The starting design is a 73-residue helical minibinder that sits with its third helix against a ComEA family DNA-binding protein from Actinomycetes.

Target sequence, possibly one domain of the protein: MVRVHVVGQVKRPGVVEVSAGARILDAIEAAGGATSKADLDAINLARAVVDGEQIQVLRPGESPTPASGPAAPATGSGSGGTGGGPGVKVPINTADLAQLDTLPGVGPVLAQRILDWRSQHGAFASIDQLGEVSGIGEKLLANLTPLVTL

Starting binder: SMYALVEIFGGRQQRFLRRMIRQAASFKRQGLSRDFIRRYIRQRANQFRDPFGTRQARLLRRLTRQIRRRFFQ

Computed backbone of the complex, before any changes:
Amino acid sequence: MVRVHVVGQVKRPGVVEVSAGARILDAIEAAGGATSKADLDAINLARAVVDGEQIQVLRPGESPTPASGPAAPATGSGSGGTGGGPGVKVPINTADLAQLDTLPGVGPVLAQRILDWRSQHGAFASIDQLGEVSGIGEKLLANLTPLVTL
Amino acid sequence: SMYALVEIFGGRQQRFLRRMIRQAASFKRQGLSRDFIRRYIRQRANQFRDPFGTRQARLLRRLTRQIRRRFFQ
Repeated sequence: MVRVHVVGQVKRPGVVEVSAGARILDAIEAAGGATSKADLDAINLARAVVDGEQIQVLRPGESPTPASGPAAPATGSGSGGTGGGPGVKVPINTADLAQLDTLPGVGPVLAQRILDWRSQHGAFASIDQLGEVSGIGEKLLANLTPLVTL
Repeated sequence: SMYALVEIFGGRQQRFLRRMIRQAASFKRQGLSRDFIRRYIRQRANQFRDPFGTRQARLLRRLTRQIRRRFFQ
């Protein structure tokens, strides 16, 4: 048996127990079924559940909350993303979009450009290479330098 | 045909039902079990009933019977 946390648009949110190898649909049924407002088209009902995962059932057009437990890493994100503490520099080689977006002057667009640059060039070799990302100028780079690390 | 029954519903309802039918067909093509697809259709039909009255619930039952015949016979 595995335990999964079903939240959002289900009739009885909470931790449910399902058979090992059970699917997302089975977990939603165990939580009393989806509400009429649930967007079941946005979730893969056929995939197997993972023990200890959070299954977030959203309304149409609603964005998942990235701070929720294991469900946030459903895309296979690395285990290293467990918490950009406010007093800790952001590791630019491993940071995800949300961590990069916390930087002053860096919004979703620039955060995505940093991720795109990593995809194209591999890892940053130095913090100065952030200036090669389109939209990061001298002023922004200087502001970011004390807030980031490799 | 089951699409003829879908035409009885309003436009937003038709989109919901067409998505449900397409997804059920996709599950069958992926080789998902008959029981899984049946439970999927039941779950989606239950979502549909919550915002609609008894007349549409009756039409939905007719539609789900036709879906079962199409995919399981």

On that helix, Phe36 lies against target Arg23, Leu25, Leu45 and Ala46, flanked by the binder's Tyr40 and, from the preceding loop, Leu32. Binder Arg39 and Arg44 pair with acidic side chains, while Gln43 and Gln47 hydrogen-bond to the backbone of a target loop. All structures and effects are computed, and none is confirmed by experiment. Each mutant carries swaps in the binder and is built from, and compared with, the best design so far, called the reference.

The predicted change in binding for Gln47Glu is a decrease. The glutamine hydrogen-bonds to the backbone of target Thr35 and Ala38, whereas the mutant cannot be placed reliably. Glutamate has a similar shape but is charged and lacks the amide's donor group, which probably suits this loop less well.

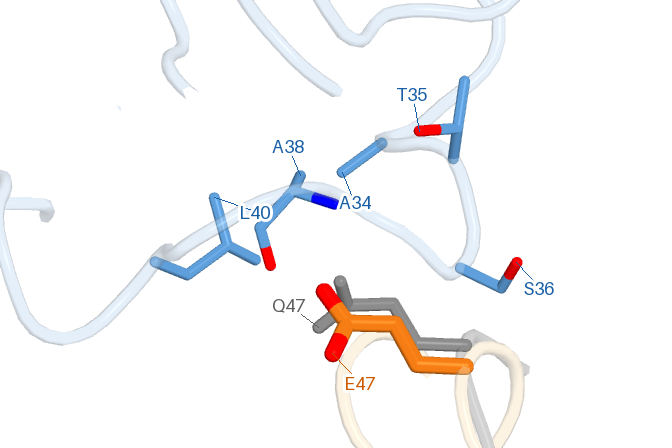
Gln47Glu laid onto the reference pose near target Thr35 and Ala38, with the old side chain gray, the new one orange and target residues blue. Dashes in these pictures mark polar contacts in a single prediction; some don't hold up in repeat predictions, and the text doesn't count them.

Owing to Gln43Lys, the complex is predicted to weaken greatly. Binder Gln43 rests against target Leu25 and Gly33 and hydrogen-bonds to the backbone of Ala34. No dependable pose emerges with lysine, but a charge may be costly to bury in this partly nonpolar site.

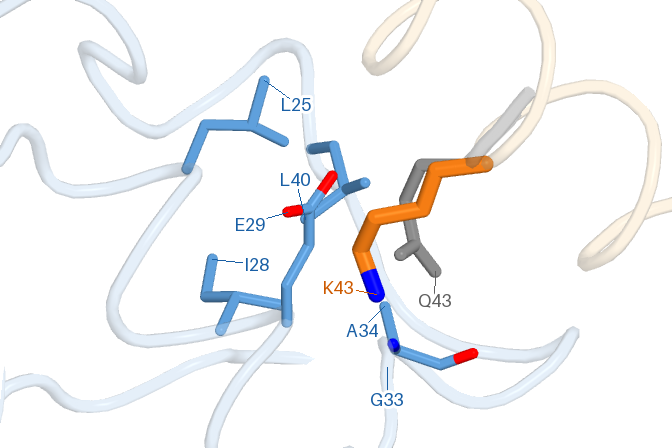
Gln43Lys laid onto the reference pose, among target Leu25, Ile28, Gly33 and Ala34.

Arg39Lys is evaluated next. This mutant is expected to bind about as strongly as the reference, which is retained. Arginine forms salt bridges with target Asp26 and Glu29, and lysine keeps the one to Asp26, suggesting that the smaller cation serves this acidic patch adequately.

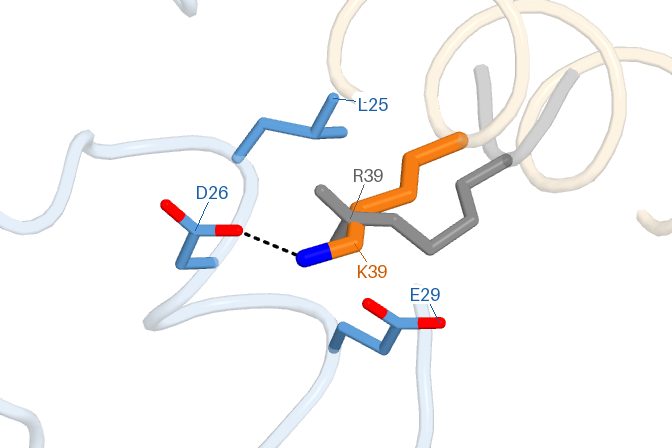
Arg39Lys beside target Leu25, Asp26 and Glu29.

Bearing the Arg44Met swap, the binder is predicted to bind less strongly. The arginine lies along target Leu40 and pairs with Asp41. Methionine could supply the packing but not the charge, a plausible cause of the loss, although the mutant's placement is too uncertain to show its contacts.

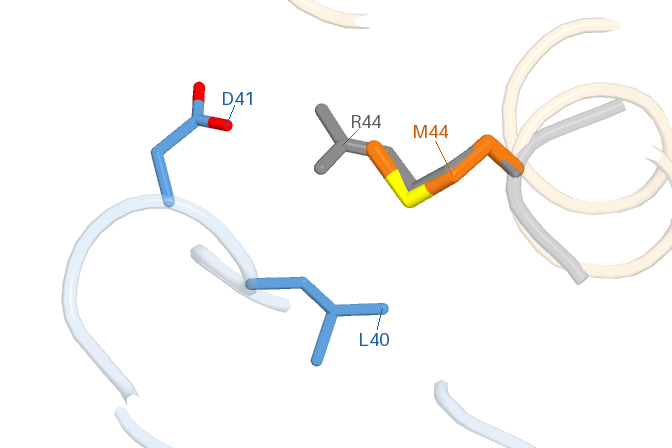
Arg44Met laid onto the reference pose, beside target Leu40 and Asp41.

For Pro51Lys, the computed change in binding is an increase. The proline, in the third helix, has no stable contact, while lysine reaches target Ser36. Elsewhere, binder Phe27 meets target Leu45 and binder Asp50 pairs with target Lys11, though Gln47 loses touch with target Leu40. Since proline lacks the backbone NH that helices use, a more regular helix may matter more than the lysine itself. This mutant becomes the reference.

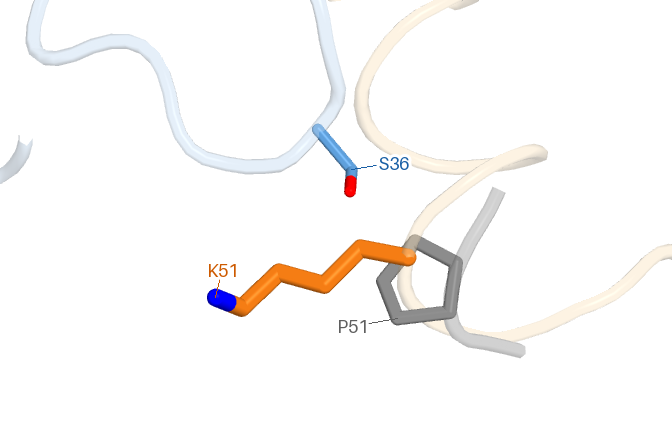
Pro51Lys next to target Ser36.

With Gln47Asn/Asp50Trp, the modelled complex weakens greatly. In the reference, Gln47 holds the backbone of target Thr35 and Ala38, and Asp50 pairs with target Lys11; the mutant has no trustworthy pose. Asparagine may be too short to reach the loop, and tryptophan replaces a charge with bulk, but the two effects cannot be separated.

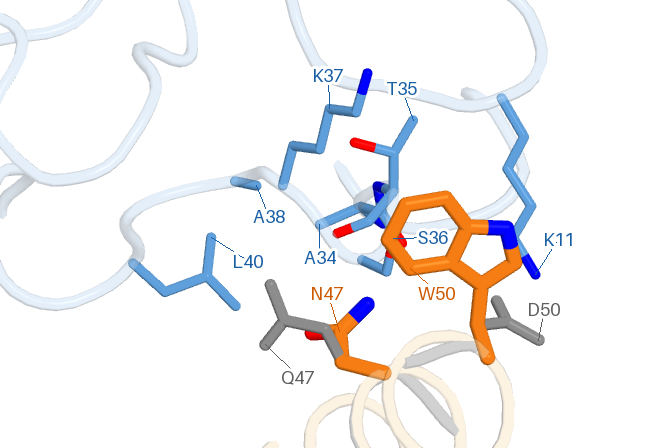
Gln47Asn/Asp50Trp laid onto the reference pose, near target Lys11, Thr35, Ser36 and Ala38.

Asp50Ile is evaluated as a single swap. The mutant is predicted to bind more weakly than the reference. The salt bridge to target Lys11 gives way to packing against target Ser36, and binder Gln47 regains target Leu40. These contacts apparently do not make up for the charge pair.

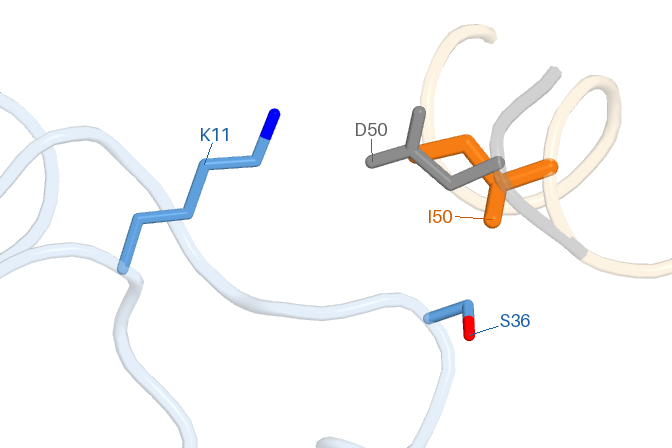
Asp50Ile with target Lys11 and Ser36.

Bearing Asp50Glu, the binder has essentially unchanged predicted affinity. Glutamate preserves the bridge to target Lys11, touches target Ser36 and hydrogen-bonds to its backbone, while binder Gln47 again meets target Leu40. Set beside the isoleucine result, this suggests that negative charge matters more here than added contact. Aspartate stays in the reference.

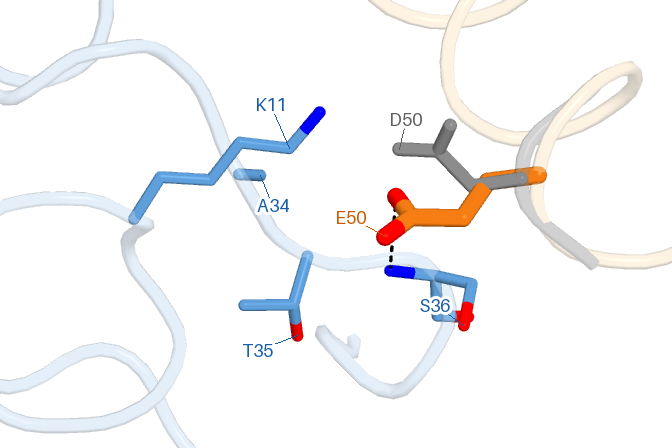
Asp50Glu with target Lys11, Ala34, Thr35 and Ser36.

The predicted effect of Gln43Met on binding is an increase. Glutamine touches target Gly33 and Ala34, with a hydrogen bond to the latter's backbone. Methionine gives up that bond and settles among target Leu25, Ile28, Glu29, Ala34 and Leu40. A flexible nonpolar chain seems to fit this largely hydrophobic hollow better, consistent with the poor showing of lysine. The swap joins Pro51Lys in the reference.

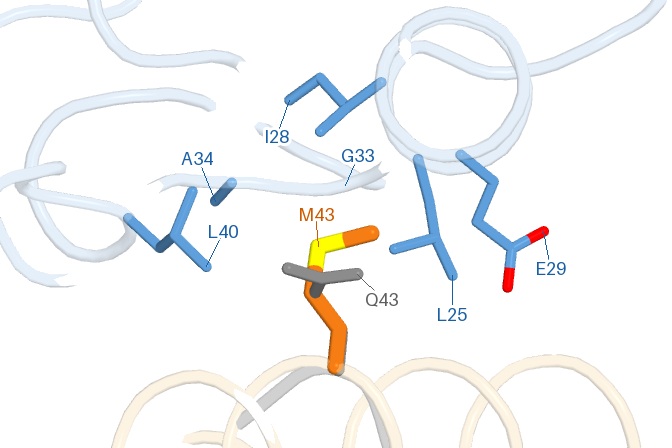
Gln43Met among target Leu25, Ile28, Ala34 and Leu40, with the old binder laid onto the new pose.

With Tyr3Gln, the complex is expected to hold together much as before. Neither side chain makes lasting contact with the target from this position in the first helix, and the swap is not kept.

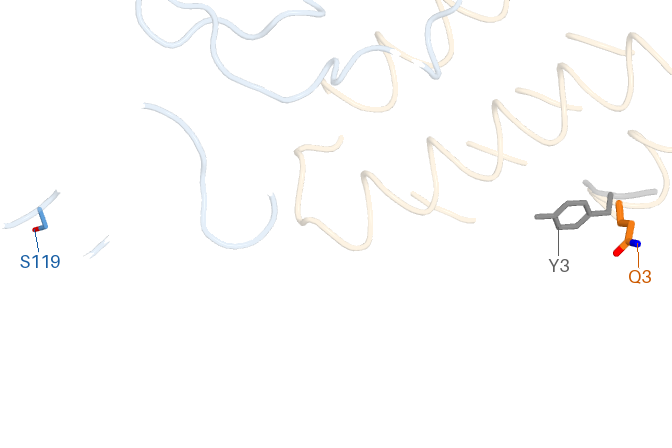
Tyr3Gln shown with target Ser119.

Ser26Ile/Gln66Ala is evaluated, and its computed binding roughly matches that of the reference. These positions, in the second and fourth helices, engage the target neither as polar nor as nonpolar residues. The reference stands.

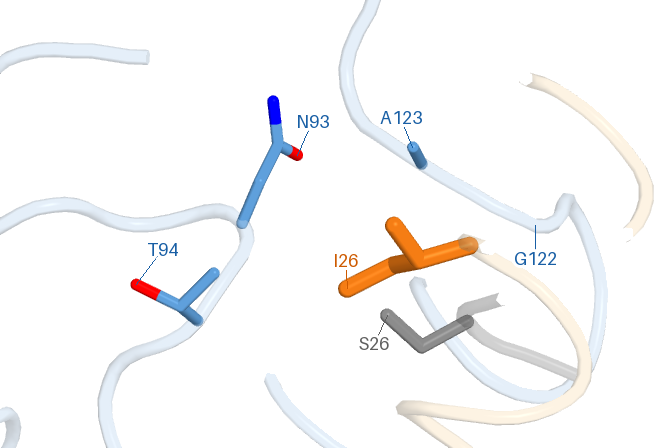
Ser26Ile shown with target Asn93, Thr94, Gly122 and Ala123.

Carrying Arg49Ile/Ile67Val, the binder is predicted to bind with similar strength. Although position 49 belongs to the binding helix, it has no steady partner on the target before or after, and the same holds for position 67 in the fourth helix. Neither swap is carried forward.

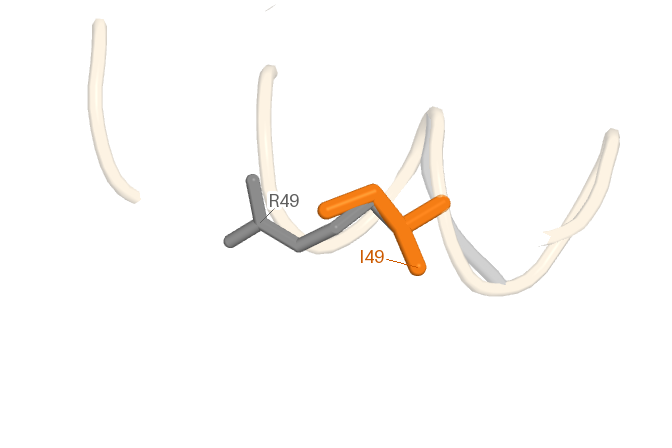
Arg49Ile with the old binder laid onto the new pose and no target residue near enough to draw.

For Asp50Glu, now in the presence of Met43, the predicted change in binding is negligible. Glutamate again keeps the pairing with target Lys11 and adds a hydrogen bond to the backbone of target Ser36. Either acid appears to serve, and aspartate remains.

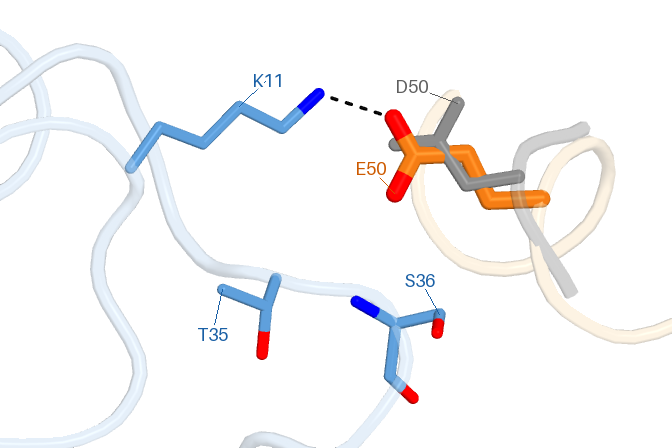
Asp50Glu beside target Lys11, Thr35 and Ser36.

After Lys51His, the modelled complex stays about as strong as before. Both side chains only graze target Ser36, which supports the idea that the earlier gain here comes from removing proline. Lysine is retained.

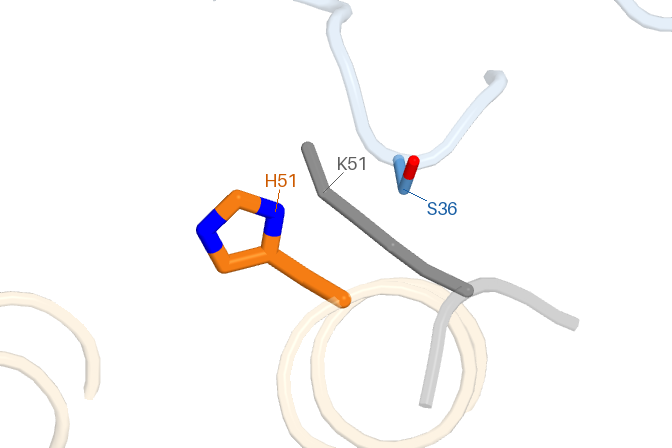
Lys51His next to target Ser36.

Leu32Arg, in the loop before the binding helix, is evaluated next. This mutant is predicted to bind more weakly than the reference. Arginine keeps leucine's contact with target Ala46 but brings a positive charge close to target Arg23, so repulsion is a likely cause. Binder Met43 also loses its contact with target Ala34.

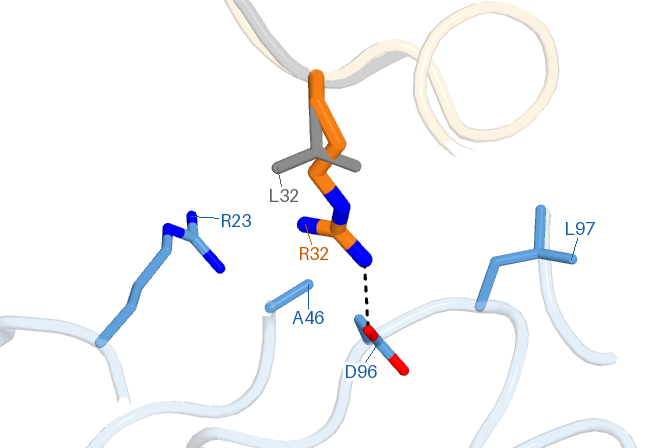
Leu32Arg near target Arg23 and Ala46, with the old binder laid onto the new pose.

Bearing Thr64Val, the binder shows about the same computed affinity. The swap exchanges a hydroxyl for a methyl group in the fourth helix, where neither residue contacts the target consistently, and it is not adopted.

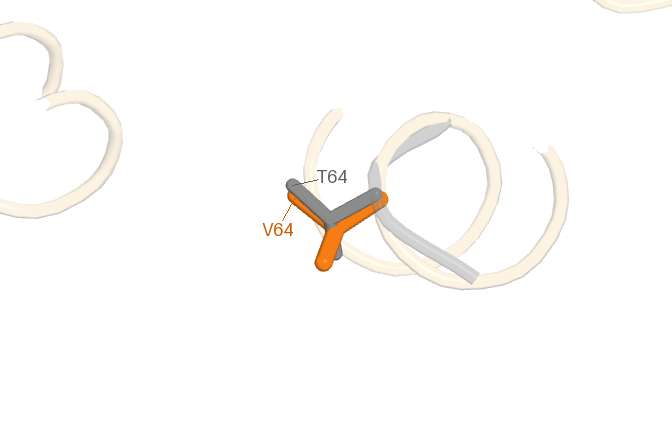
Thr64Val with the old binder laid onto the new pose and no target residue within drawing range.

The expected change in binding for Met43Leu is close to none. Leucine still meets target Leu25, Ile28 and Leu40, trading target Glu29 and Ala34 for Gly33 as the binder's pose shifts. The hollow thus seems to accept more than one aliphatic shape. The reference keeps methionine.

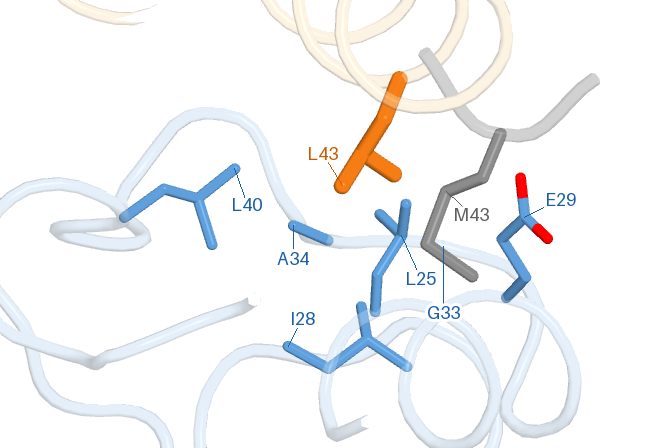
Met43Leu among target Leu25, Ile28, Gly33 and Leu40.

Owing to Arg39Lys/Phe72Ala, the complex is predicted to strengthen greatly, and this mutant becomes the reference. Like the arginine it replaces, lysine lies against target Leu25 and Glu29 and forms salt bridges with Asp26 and Glu29. Position 72, in a loop at the binder's C-terminal end, has no stable target contact with either residue. The contacts therefore do not explain the gain. Arg39Lys alone makes little difference in the starting design, and Phe72Ala is not tested alone, so neither can be given the credit.

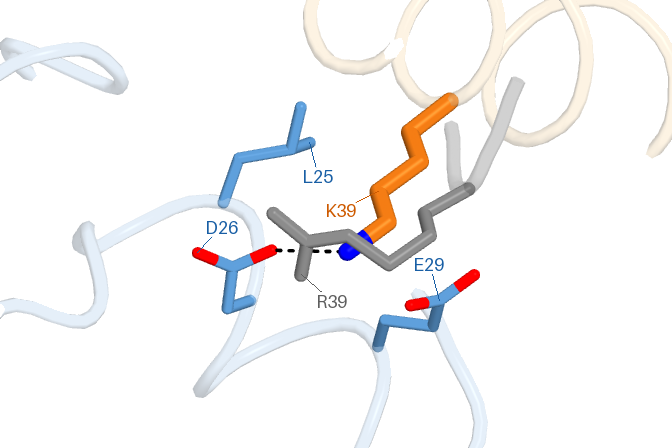
Arg39Lys with target Leu25, Asp26 and Glu29.

The best design overall is Arg39Lys/Gln43Met/Pro51Lys/Phe72Ala, which has a confidently modelled interface and is predicted to bind far more strongly than the start.

Its sequence: SMYALVEIFGGRQQRFLRRMIRQAASFKRQGLSRDFIRKYIRMRANQFRDKFGTRQARLLRRLTRQIRRRFAQ

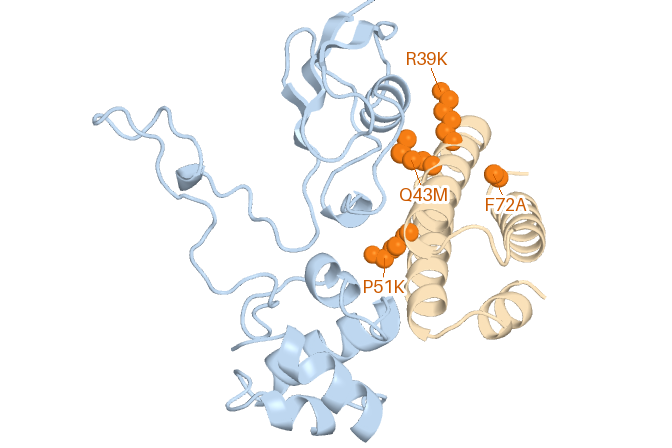
The whole final complex, with the target pale blue, the binder pale orange and the side chains that differ from the start as orange spheres.

Against this target, the predictions favor a helix that combines nonpolar packing with matched charges. Binder position 43 does best with methionine or leucine against target Leu25, Ile28 and Leu40. Binder Phe27, Leu32, Phe36 and Tyr40 cover the surface around target Leu45 and Ala46, although these aromatic residues are never varied. Position 47 favors glutamine, whose amide reaches the backbone of target Thr35 and Ala38. Position 39 takes lysine or arginine opposite target Asp26 and Glu29, joined in the best design by binder Arg42, which also pairs with target Glu29. Position 50 takes either acid opposite target Lys11, and position 51 either lysine or histidine. Arginine is preferred to methionine at position 44 in the starting design, though it is not among the best design's contacts.

The predictions disfavor proline at binder position 51, lysine in the hydrophobic site at 43, glutamate against the target loop at 47, a nonpolar replacement for the acid at 50, and arginine at 32 beside target Arg23.